# Mutating a nanobody against an Asp23 family protein

The target was an Asp23 family protein of cell envelope-related function from Actinomycetes, possibly a single domain of it.

Target sequence: MSTPDDHPADLVAHAVLAVPGVLDLHGGAPGEVATYLPGRRVRGVRLLEPGCEVHVVLDWTAPLGDTTDRIRAALRPIVDAPVHVFVEDVAVSEGQHP

Starting nanobody, numbered sequentially along the chain: QVQLQESGGGLVEAGGSLRLSCLGSGLTFSFLALGWFRQAPGKEREFVASISARRGIINYADSVKGRFTISRDNAKNTVYLQMSSLKPEDTAVYYCAGRGIVTPAVWGQGTQVTVSS

Here is the predicted structure of the unmutated complex.
């Protein structure tokens, strides 16, 4: 039975992108942070032993401290500590105005 | 701390063009995510366009895609909104806004754009 998207990096990415205020995962510049898999990559996620790095773009309305705390909470059932959250950029998105 | 001031608004015929400017004060302008918003009478303020703080990521509202272009010139502490193919429904007060990673949002006072049919 196929189990697509069950790699730990995929689970991390999905959980991070579900947090309110997170617009995207971003690999940074000039080097690109990602988890490389056969035929694809998970941008902005680097798995560590233990822990992980996640590199995010936040919506400008997102409270920085609260949002990074929620990212860590969302990742707790998926990876061991430490979870390093890097805010690579802040952007304005279409949607609810400030 | 940064202050923002819009200019370039006015009356323009439908199908015309107008360029808005937003001048920022302060040394941290280049670290801000910048955006344009608009508010028509009796309506809520809505997003128009943005350019991100660091990577230059640009976004547009669907209603303006292909007609409006945002750009920034950090040397001049200015963000621009080039508007073309203007429609009466683009009539609004246009606001410039900016925010850095750890700073609160700042807003300009707005500039009126009126598009006549």
């Amino acid at each position: 039975m196929s189990t697509p998207d069950d790699h730990p990096a995929d689970l991390v990415a999905h959980a991070v992108l579900a947090v309110p205020g997170v617009l995207d995962l971003h690999g940074g510049a000039p080097g690109e942070v990602a988890t490389y898999l056969p035929g694809r990559r998970v941008r902005g996620v680097r798995l560590l032993e233990p822990g992980c790095e996640v590199h995010v773009v936040l919506d400008w309305t997102a409270p920085l401290g609260d949002t990074t705390d929620r990212i860590r909470a969302a990742l707790r059932p998926i990876v061991d500590a430490p979870v390093h959250v890097f805010v690579e950029d802040v952007a304005v998105s279409e949607g609810q105005h400030p | 701390q940064v202050q923002l001031q819009e200019s370039g608004g006015g009356l323009v015929e439908a199908g015309g063009s107008l360029r808005l400017s937003c001048l920022g004060s302060g040394l941290t302008f280049s670290f801000l995510a910048l955006g344009w918003f608009r508010q028509a009478p009796g309506k809520e303020r809505e997003f128009v366009a943005s350019i991100s703080a660091r990577r230059g990521i640009i976004n547009y509202a669907d209603s303006v895609k292909g007609r409006f272009t945002i750009s920034r010139d950090n040397a001049k502490n200015t963000v621009y909104l080039q508007m073309s193919s203007l429609k009466p429904e683009d009539t609004a007060v246009y606001y410039c806004a900016g925010r850095g990673i750890v700073t609160p949002a700042v807003w300009g006072q707005g500039t009126q754009v009126t598009v006549s049919s």

All structures and binding effects described here were predicted by computation, not measured.

## Leu34Ala and Ser50Thr

With alanine in place of the binder's Leu34 (CDR1) and threonine in place of Ser50 (CDR2), predicted association was disfavored relative to the starting nanobody, which remained the parent. Neither molecule could be placed reliably on the target, so contacts offered no explanation.

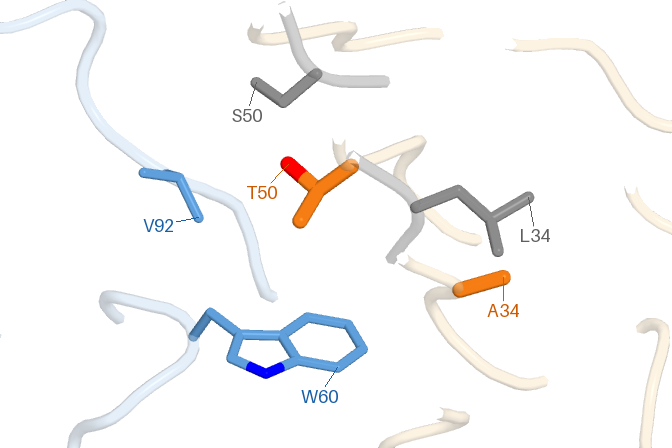
Binder mutations Leu34Ala and Ser50Thr with target Trp60 and Val92; close-ups show old side chains in gray, new ones in orange and target residues in blue. In every panel, a dashed line is a polar contact in that particular model; some don't hold up in repeat predictions, and the text doesn't count them.

## Ser50Arg and Arg99Pro

Here arginine in place of Ser50 and proline in place of Arg99 (CDR3) lowered predicted binding. The pair moved a positive charge between loops and constrained the CDR3 backbone, but without a dependable pose the cause was unclear.

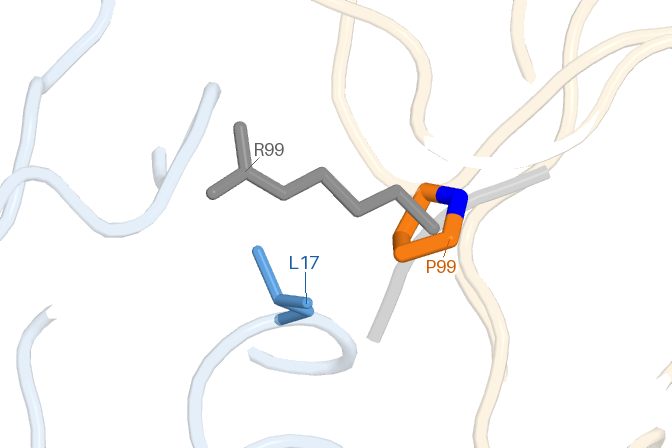
Arg99Pro with target Leu17, the old binder laid onto the new pose.

## Gly56Gln and Arg99Tyr

The effect of glutamine in place of Gly56 (CDR2) and tyrosine in place of Arg99 was predicted to be weaker binding. The binding mode remained unresolved, and the parent was kept.

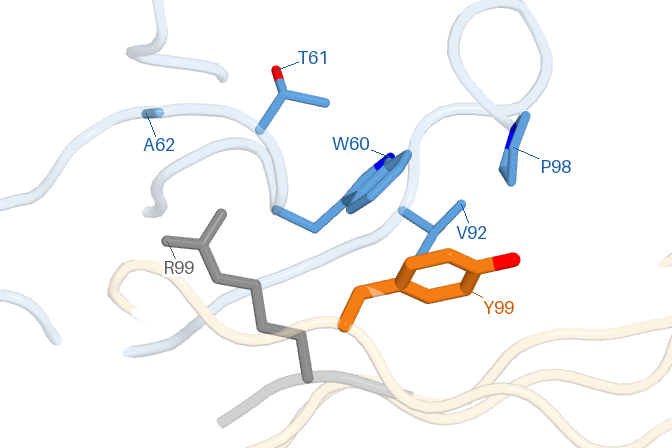
Arg99Tyr with target Trp60, Thr61, Ala62, Val92 and Pro98.

## Arg55Tyr and Gly98Ser

For the binder carrying tyrosine in place of Arg55 (CDR2) and serine in place of Gly98 (CDR3), predicted association was favored over the parent. This design became the new parent.

A well-defined pose now emerged. Tyr55 lay against the target's His26, Glu88 and Asp89, hydrogen-bonding to Glu88 and, through its backbone, to Asp89. Ser98 only grazed the target's Trp60. A ring offers a broad, rigid packing surface that a flexible arginine cannot match, so tyrosine was the likelier contributor, although the mutations were not tested separately.

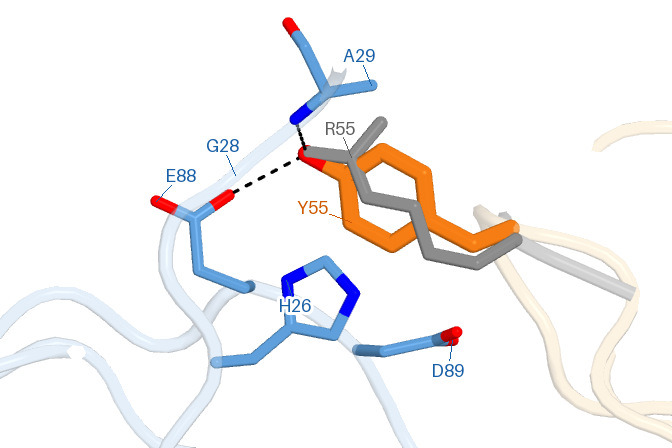
Arg55Tyr with target His26, Gly28, Ala29, Glu88 and Asp89.

## Tyr55Arg and Arg99Met

Arginine in place of Tyr55 and methionine in place of Arg99 lowered predicted binding sharply, and the pose became uncertain. Besides removing the ring, the design lost an arginine that had packed against the target's Trp60 and hydrogen-bonded to the backbone of Trp60 and Ala62. Methionine can pack, but its side chain donates no hydrogen bonds. Either loss could have mattered.

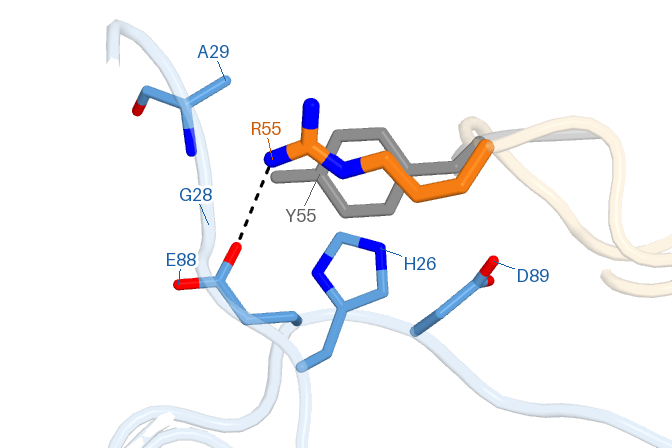
Tyr55Arg with target His26, Gly28, Ala29, Glu88 and Asp89.

## Ala33Gly and Tyr55Phe

With glycine in place of Ala33 (CDR1) and phenylalanine in place of Tyr55, binding was expected to be neither stronger nor weaker, so the parent stayed.

Ala33 had rested on the target's Trp60 and Val90, whereas glycine only brushed Trp60. Phenylalanine lost the hydrogen bond to Glu88 but kept the other contacts and added the target's Gly28 and Ala29. The ring thus seemed more important than its hydroxyl, though gains elsewhere, including a salt bridge from binder Lys65 to target Glu94, may have masked a cost.

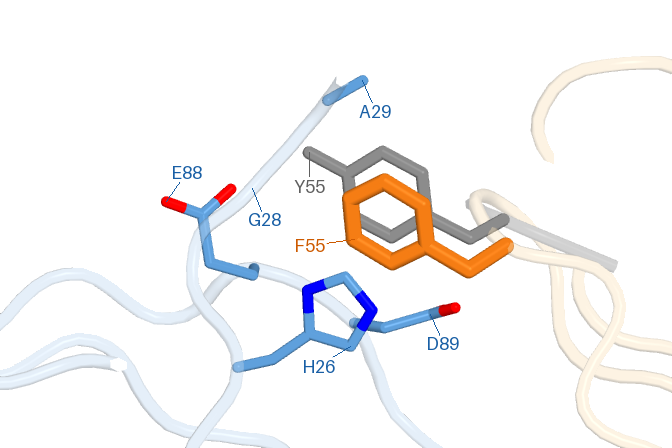
Tyr55Phe with target His26, Gly28, Ala29, Glu88 and Asp89.

## Ser52Val and Ala97Pro

With valine in place of Ser52 (CDR2) and proline in place of Ala97 (CDR3), predicted association was strongly disfavored relative to the parent, with no reliable pose. Ser52 had hydrogen-bonded to the target's Asp89 and touched Ala91, while Ala97 had packed against Trp60. Branched valine may have crowded the first site, and proline may have distorted the base of CDR3.

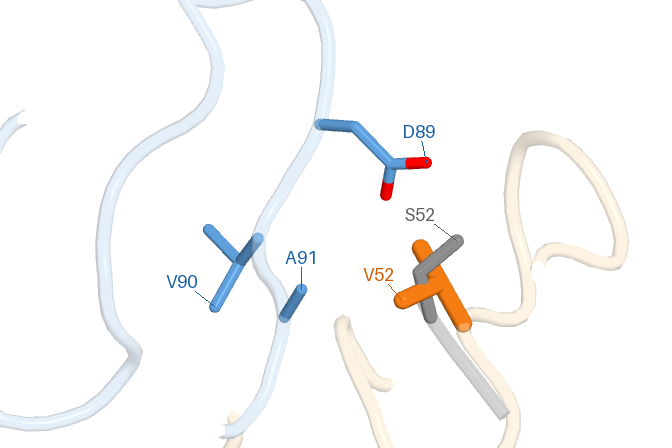
Ser52Val with target Asp89, Val90 and Ala91, laid onto the parent's pose.

## Ser52Leu and Ile101Val

Here leucine in place of Ser52 and valine in place of Ile101 (CDR3) greatly lowered predicted binding and left the pose undefined. Leucine needed far more room than serine beside the target's Ala91. Valine also shortened a side chain that had contacted the target's Val90.

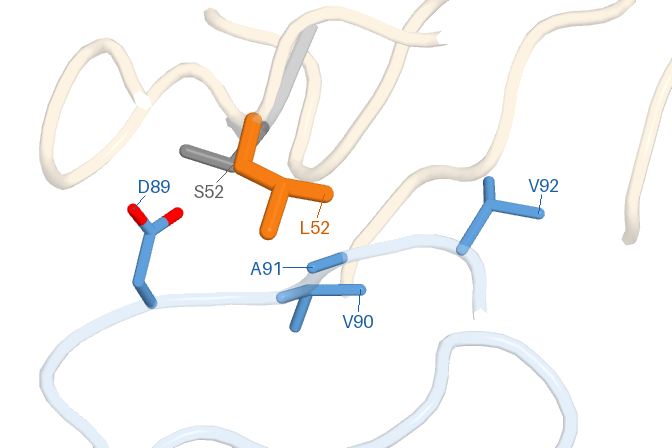
Ser52Leu with target Asp89, Val90, Ala91 and Val92, laid onto the parent's pose.

## Ser50Thr, Ser52Thr, Tyr55Leu and Arg99Glu

The effect of threonines in place of Ser50 and Ser52, leucine in place of Tyr55 and glutamate in place of Arg99 was computed to be much weaker binding. No convincing pose remained. The threonines added bulk where serines had met the target's Val92 and Ala91, leucine removed the ring, and glutamate could not replace arginine as a hydrogen-bond donor. Their individual costs could not be separated.

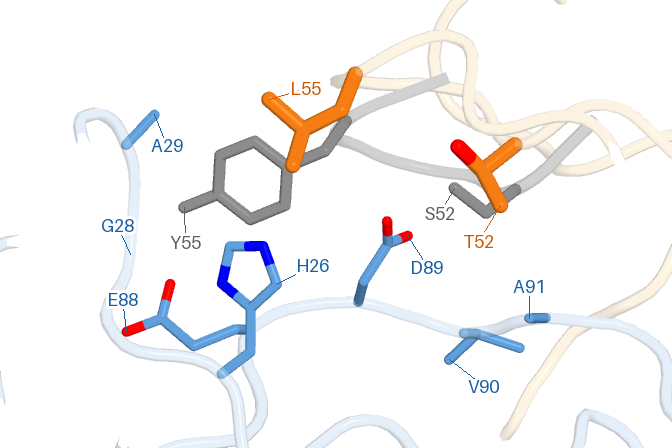
Tyr55Leu and Ser52Thr with target His26, Gly28, Ala29 and Glu88 through Ala91, laid onto the parent's pose.

## Ser50Glu, Tyr55Arg, Asn59Pro and Arg99Gln

For the binder carrying glutamate in place of Ser50, arginine in place of Tyr55, proline in place of Asn59 (CDR2) and glutamine in place of Arg99, predicted association was heavily disfavored. The pose was again uncertain. Asn59 had hardly contacted the target's Val92, but Ser50 had packed against it, and a charge would probably suit that nonpolar neighbor poorly. Both well-connected side chains, Tyr55 and Arg99, were also gone.

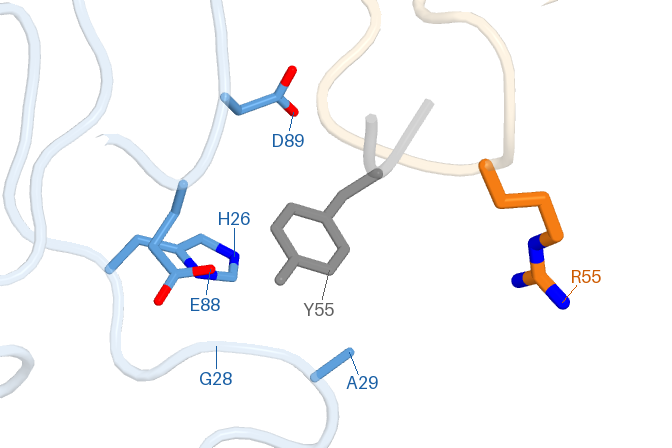
Tyr55Arg with target His26, Gly28, Ala29, Glu88 and Asp89, laid onto the parent's pose.

## Ser52Asp and Ser98Leu

Aspartate in place of Ser52 and leucine in place of Ser98 lowered predicted binding steeply, leaving no trustworthy pose. Aspartate was larger than serine and may also have repelled the target's Asp89. Ser98 had made little contact, so any cost of leucine might have come through crowding or loop shape.

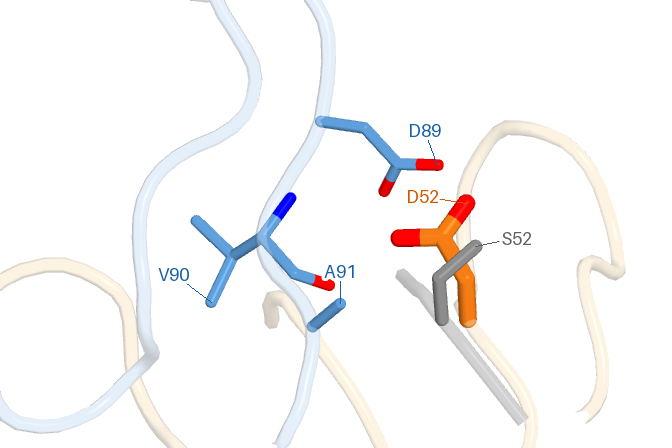
Ser52Asp with target Asp89, Val90 and Ala91, laid onto the parent's pose.

## Gly35Thr, Ala53Ser, Asn59Val and Ile101Pro

The effect of threonine in place of Gly35 (CDR1), serine in place of Ala53 (CDR2), valine in place of Asn59 and proline in place of Ile101 was predicted to be stronger binding. All four were carried forward.

Thr35 reached the target's Trp60, where glycine had made no lasting contact. Ser53 added a side-chain hydrogen bond to Asp89, although a backbone bond to Val90 disappeared. Val59 packed against Val92 and Glu94, and Pro101 met Val87 as well as Val90. Framework Phe37 meanwhile lost contact with the target's Trp60 and Val92. Compact side chains plausibly filled gaps along this surface, but none could be credited alone.

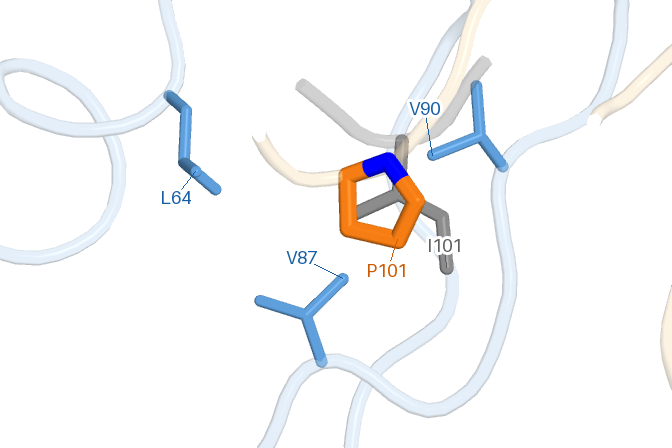
Ile101Pro with target Leu64, Val87 and Val90.

## Ser53Gln and Tyr55Val

With glutamine in place of Ser53 and valine in place of Tyr55, predicted association was disfavored relative to the new parent. Both positions kept their backbone bonds to the target's Asp89, but Gln53 lost serine's side-chain bond. Valine still touched the target's His26 and Asp89 while giving up Gly28 and Glu88, including the hydrogen bond. It seemed too short to cover the ring's footprint.

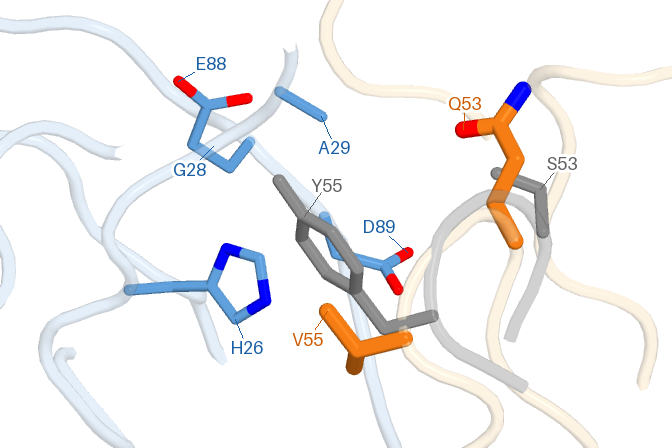
Tyr55Val and Ser53Gln with target His26, Gly28, Ala29, Glu88 and Asp89.

## Ser52Arg and Ser98Ala

Here arginine in place of Ser52 and alanine in place of Ser98 lowered predicted binding severely, and the binder could no longer be placed with confidence. Arginine might have paired with the target's Asp89, yet the result fitted a site too cramped for it. Losing Ser98, which only skimmed Trp60, could also have affected the loop.

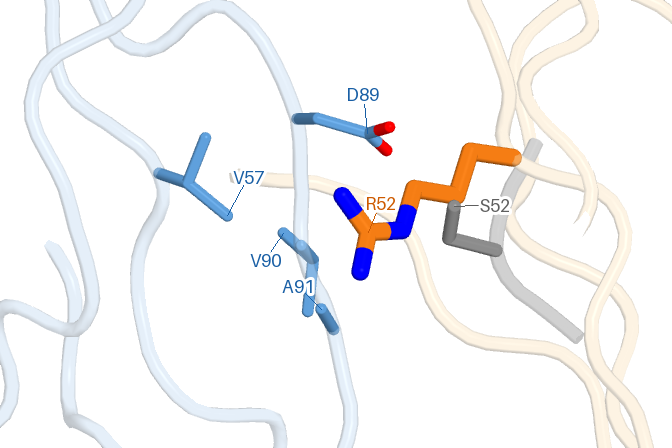
Ser52Arg with target Val57, Asp89, Val90 and Ala91.

## Ile57Leu and Val102Ser

The effect of leucine in place of Ile57 (CDR2) and serine in place of Val102 (CDR3) was expected to be much stronger binding, and this design became the parent.

Ile57 had packed against the target's Ala91, whereas leucine lay against Glu94. Tyr55 now reached the target's Ala91 and Asp24, hydrogen-bonding to the latter. Moving the branch point of residue 57 may have made room for the ring to settle. The side-chain bonds from Ser52 and Ser53 to Asp89 were lost, so they were evidently dispensable in this arrangement. Residue 102 made only glancing contact with the target's Leu64 before and after, leaving its role unexplained.

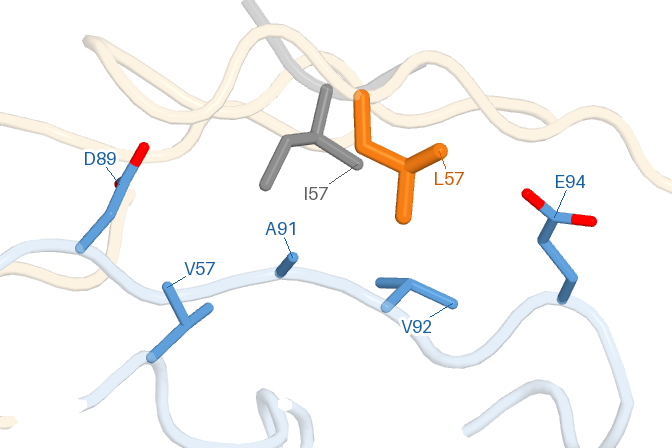
Ile57Leu with target Val57, Asp89, Ala91, Val92 and Glu94.

## Ser50Leu and Pro101Val

For the binder carrying leucine in place of Ser50 and valine in place of Pro101, predicted association was strongly disfavored, and the pose became unreliable. Although leucine matched the target's Val92 in chemistry, it may have overfilled the space serine had occupied. Valine also removed the rigid ring that had rested on the target's Val87.

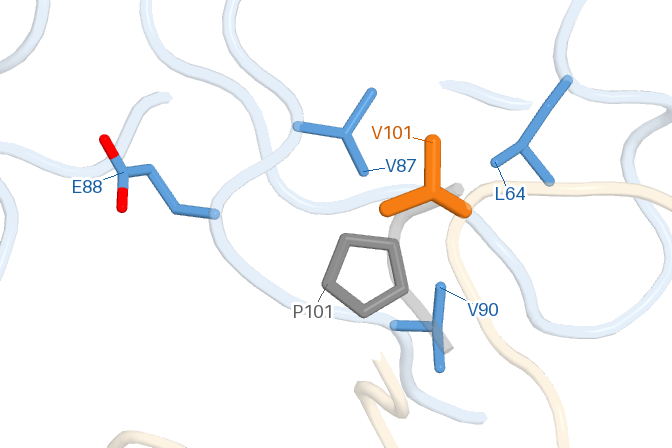
Pro101Val with target Leu64, Val87, Glu88 and Val90.

## Thr35Leu, Ser53Glu, Leu57Ile and Thr103Asp

Leucine in place of Thr35, glutamate in place of Ser53, isoleucine in place of Leu57 and aspartate in place of Thr103 (CDR3) greatly lowered predicted binding.

The pose shifted. Ile57 returned to the target's Ala91 and Tyr55 lost Asp24, supporting a link between these two binder positions. Leu35 reached Val92 as well as Trp60, but binder Ala33 lost its contact with Trp60. Glu53 kept the backbone bond to Asp89 while bringing a like charge nearby, and Asp103 lost threonine's faint contact with Leu64. Several causes probably combined.

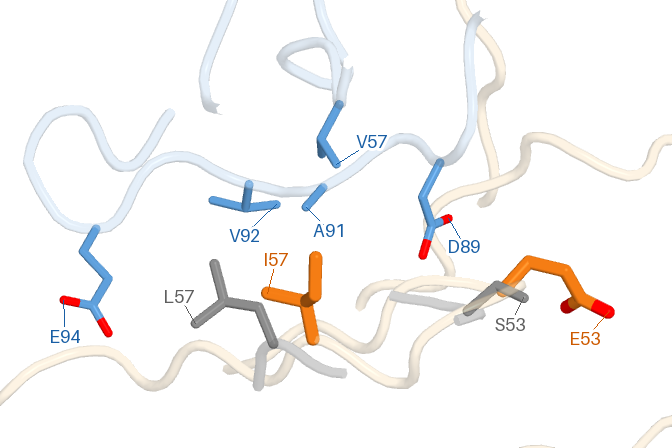
Leu57Ile and Ser53Glu with target Val57, Asp89, Ala91, Val92 and Glu94.

## Ser52Phe and Tyr55Pro

The effect of phenylalanine in place of Ser52 and proline in place of Tyr55 was predicted to be far weaker binding, with no dependable pose. Phenylalanine probably crowded the target's Ala91. Proline could supply neither tyrosine's broad packing and bond to Asp24 nor a backbone NH to donate to Asp89.

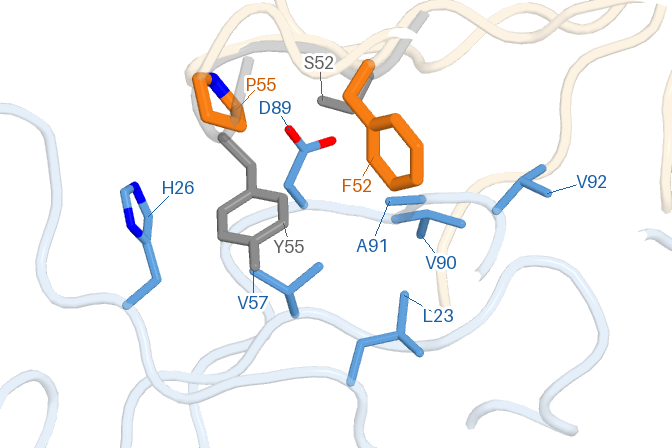
Tyr55Pro and Ser52Phe with target Leu23, His26, Val57 and Asp89 through Val92, laid onto the parent's pose.

## What the predictions favored

The best design carried Thr35, Ser53, Tyr55, Leu57, Val59, Ser98, Pro101 and Ser102. It had a well-defined modelled interface and was predicted to bind far better than the starting nanobody.

Final sequence: QVQLQESGGGLVEAGGSLRLSCLGSGLTFSFLALTWFRQAPGKEREFVASISSRYGLIVYADSVKGRFTISRDNAKNTVYLQMSSLKPEDTAVYYCASRGPSTPAVWGQGTQVTVSS

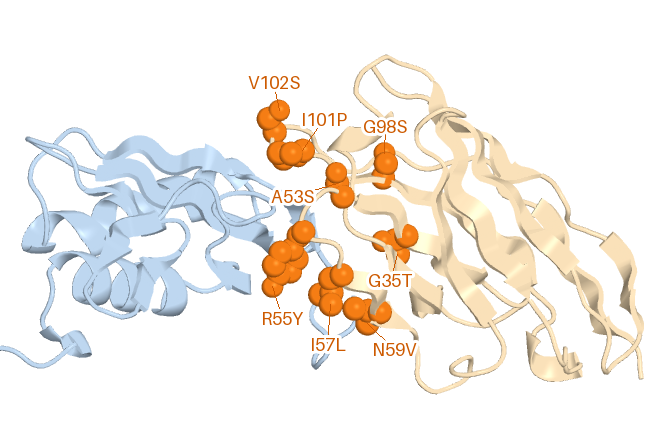
The final complex, with the target pale blue, the binder pale orange and side chains differing from the start as orange spheres.

The predictions favored a CDR2 fitted closely around the target's Asp89, which hydrogen-bonded to the backbone of binder residues 53 to 55. Position 55 suited an aromatic ring, with tyrosine covering the target's Asp24, His26, Val57, Asp89 and Ala91. Leucine appeared to suit position 57, and Val59 joined framework Phe47 against the target's Val92 and His97.

Around the target's Trp60, the favored arrangement combined compact Ala33, Thr35 and Ala97 with Arg99, which both packed and hydrogen-bonded to the target backbone. Pro101 covered the target's Val87.

The predictions argued against enlarging Ser50 or Ser52, replacing Arg99, removing the ring at position 55 or putting long side chains at position 53. Because every design combined mutations, these preferences remained inferences from recurring patterns.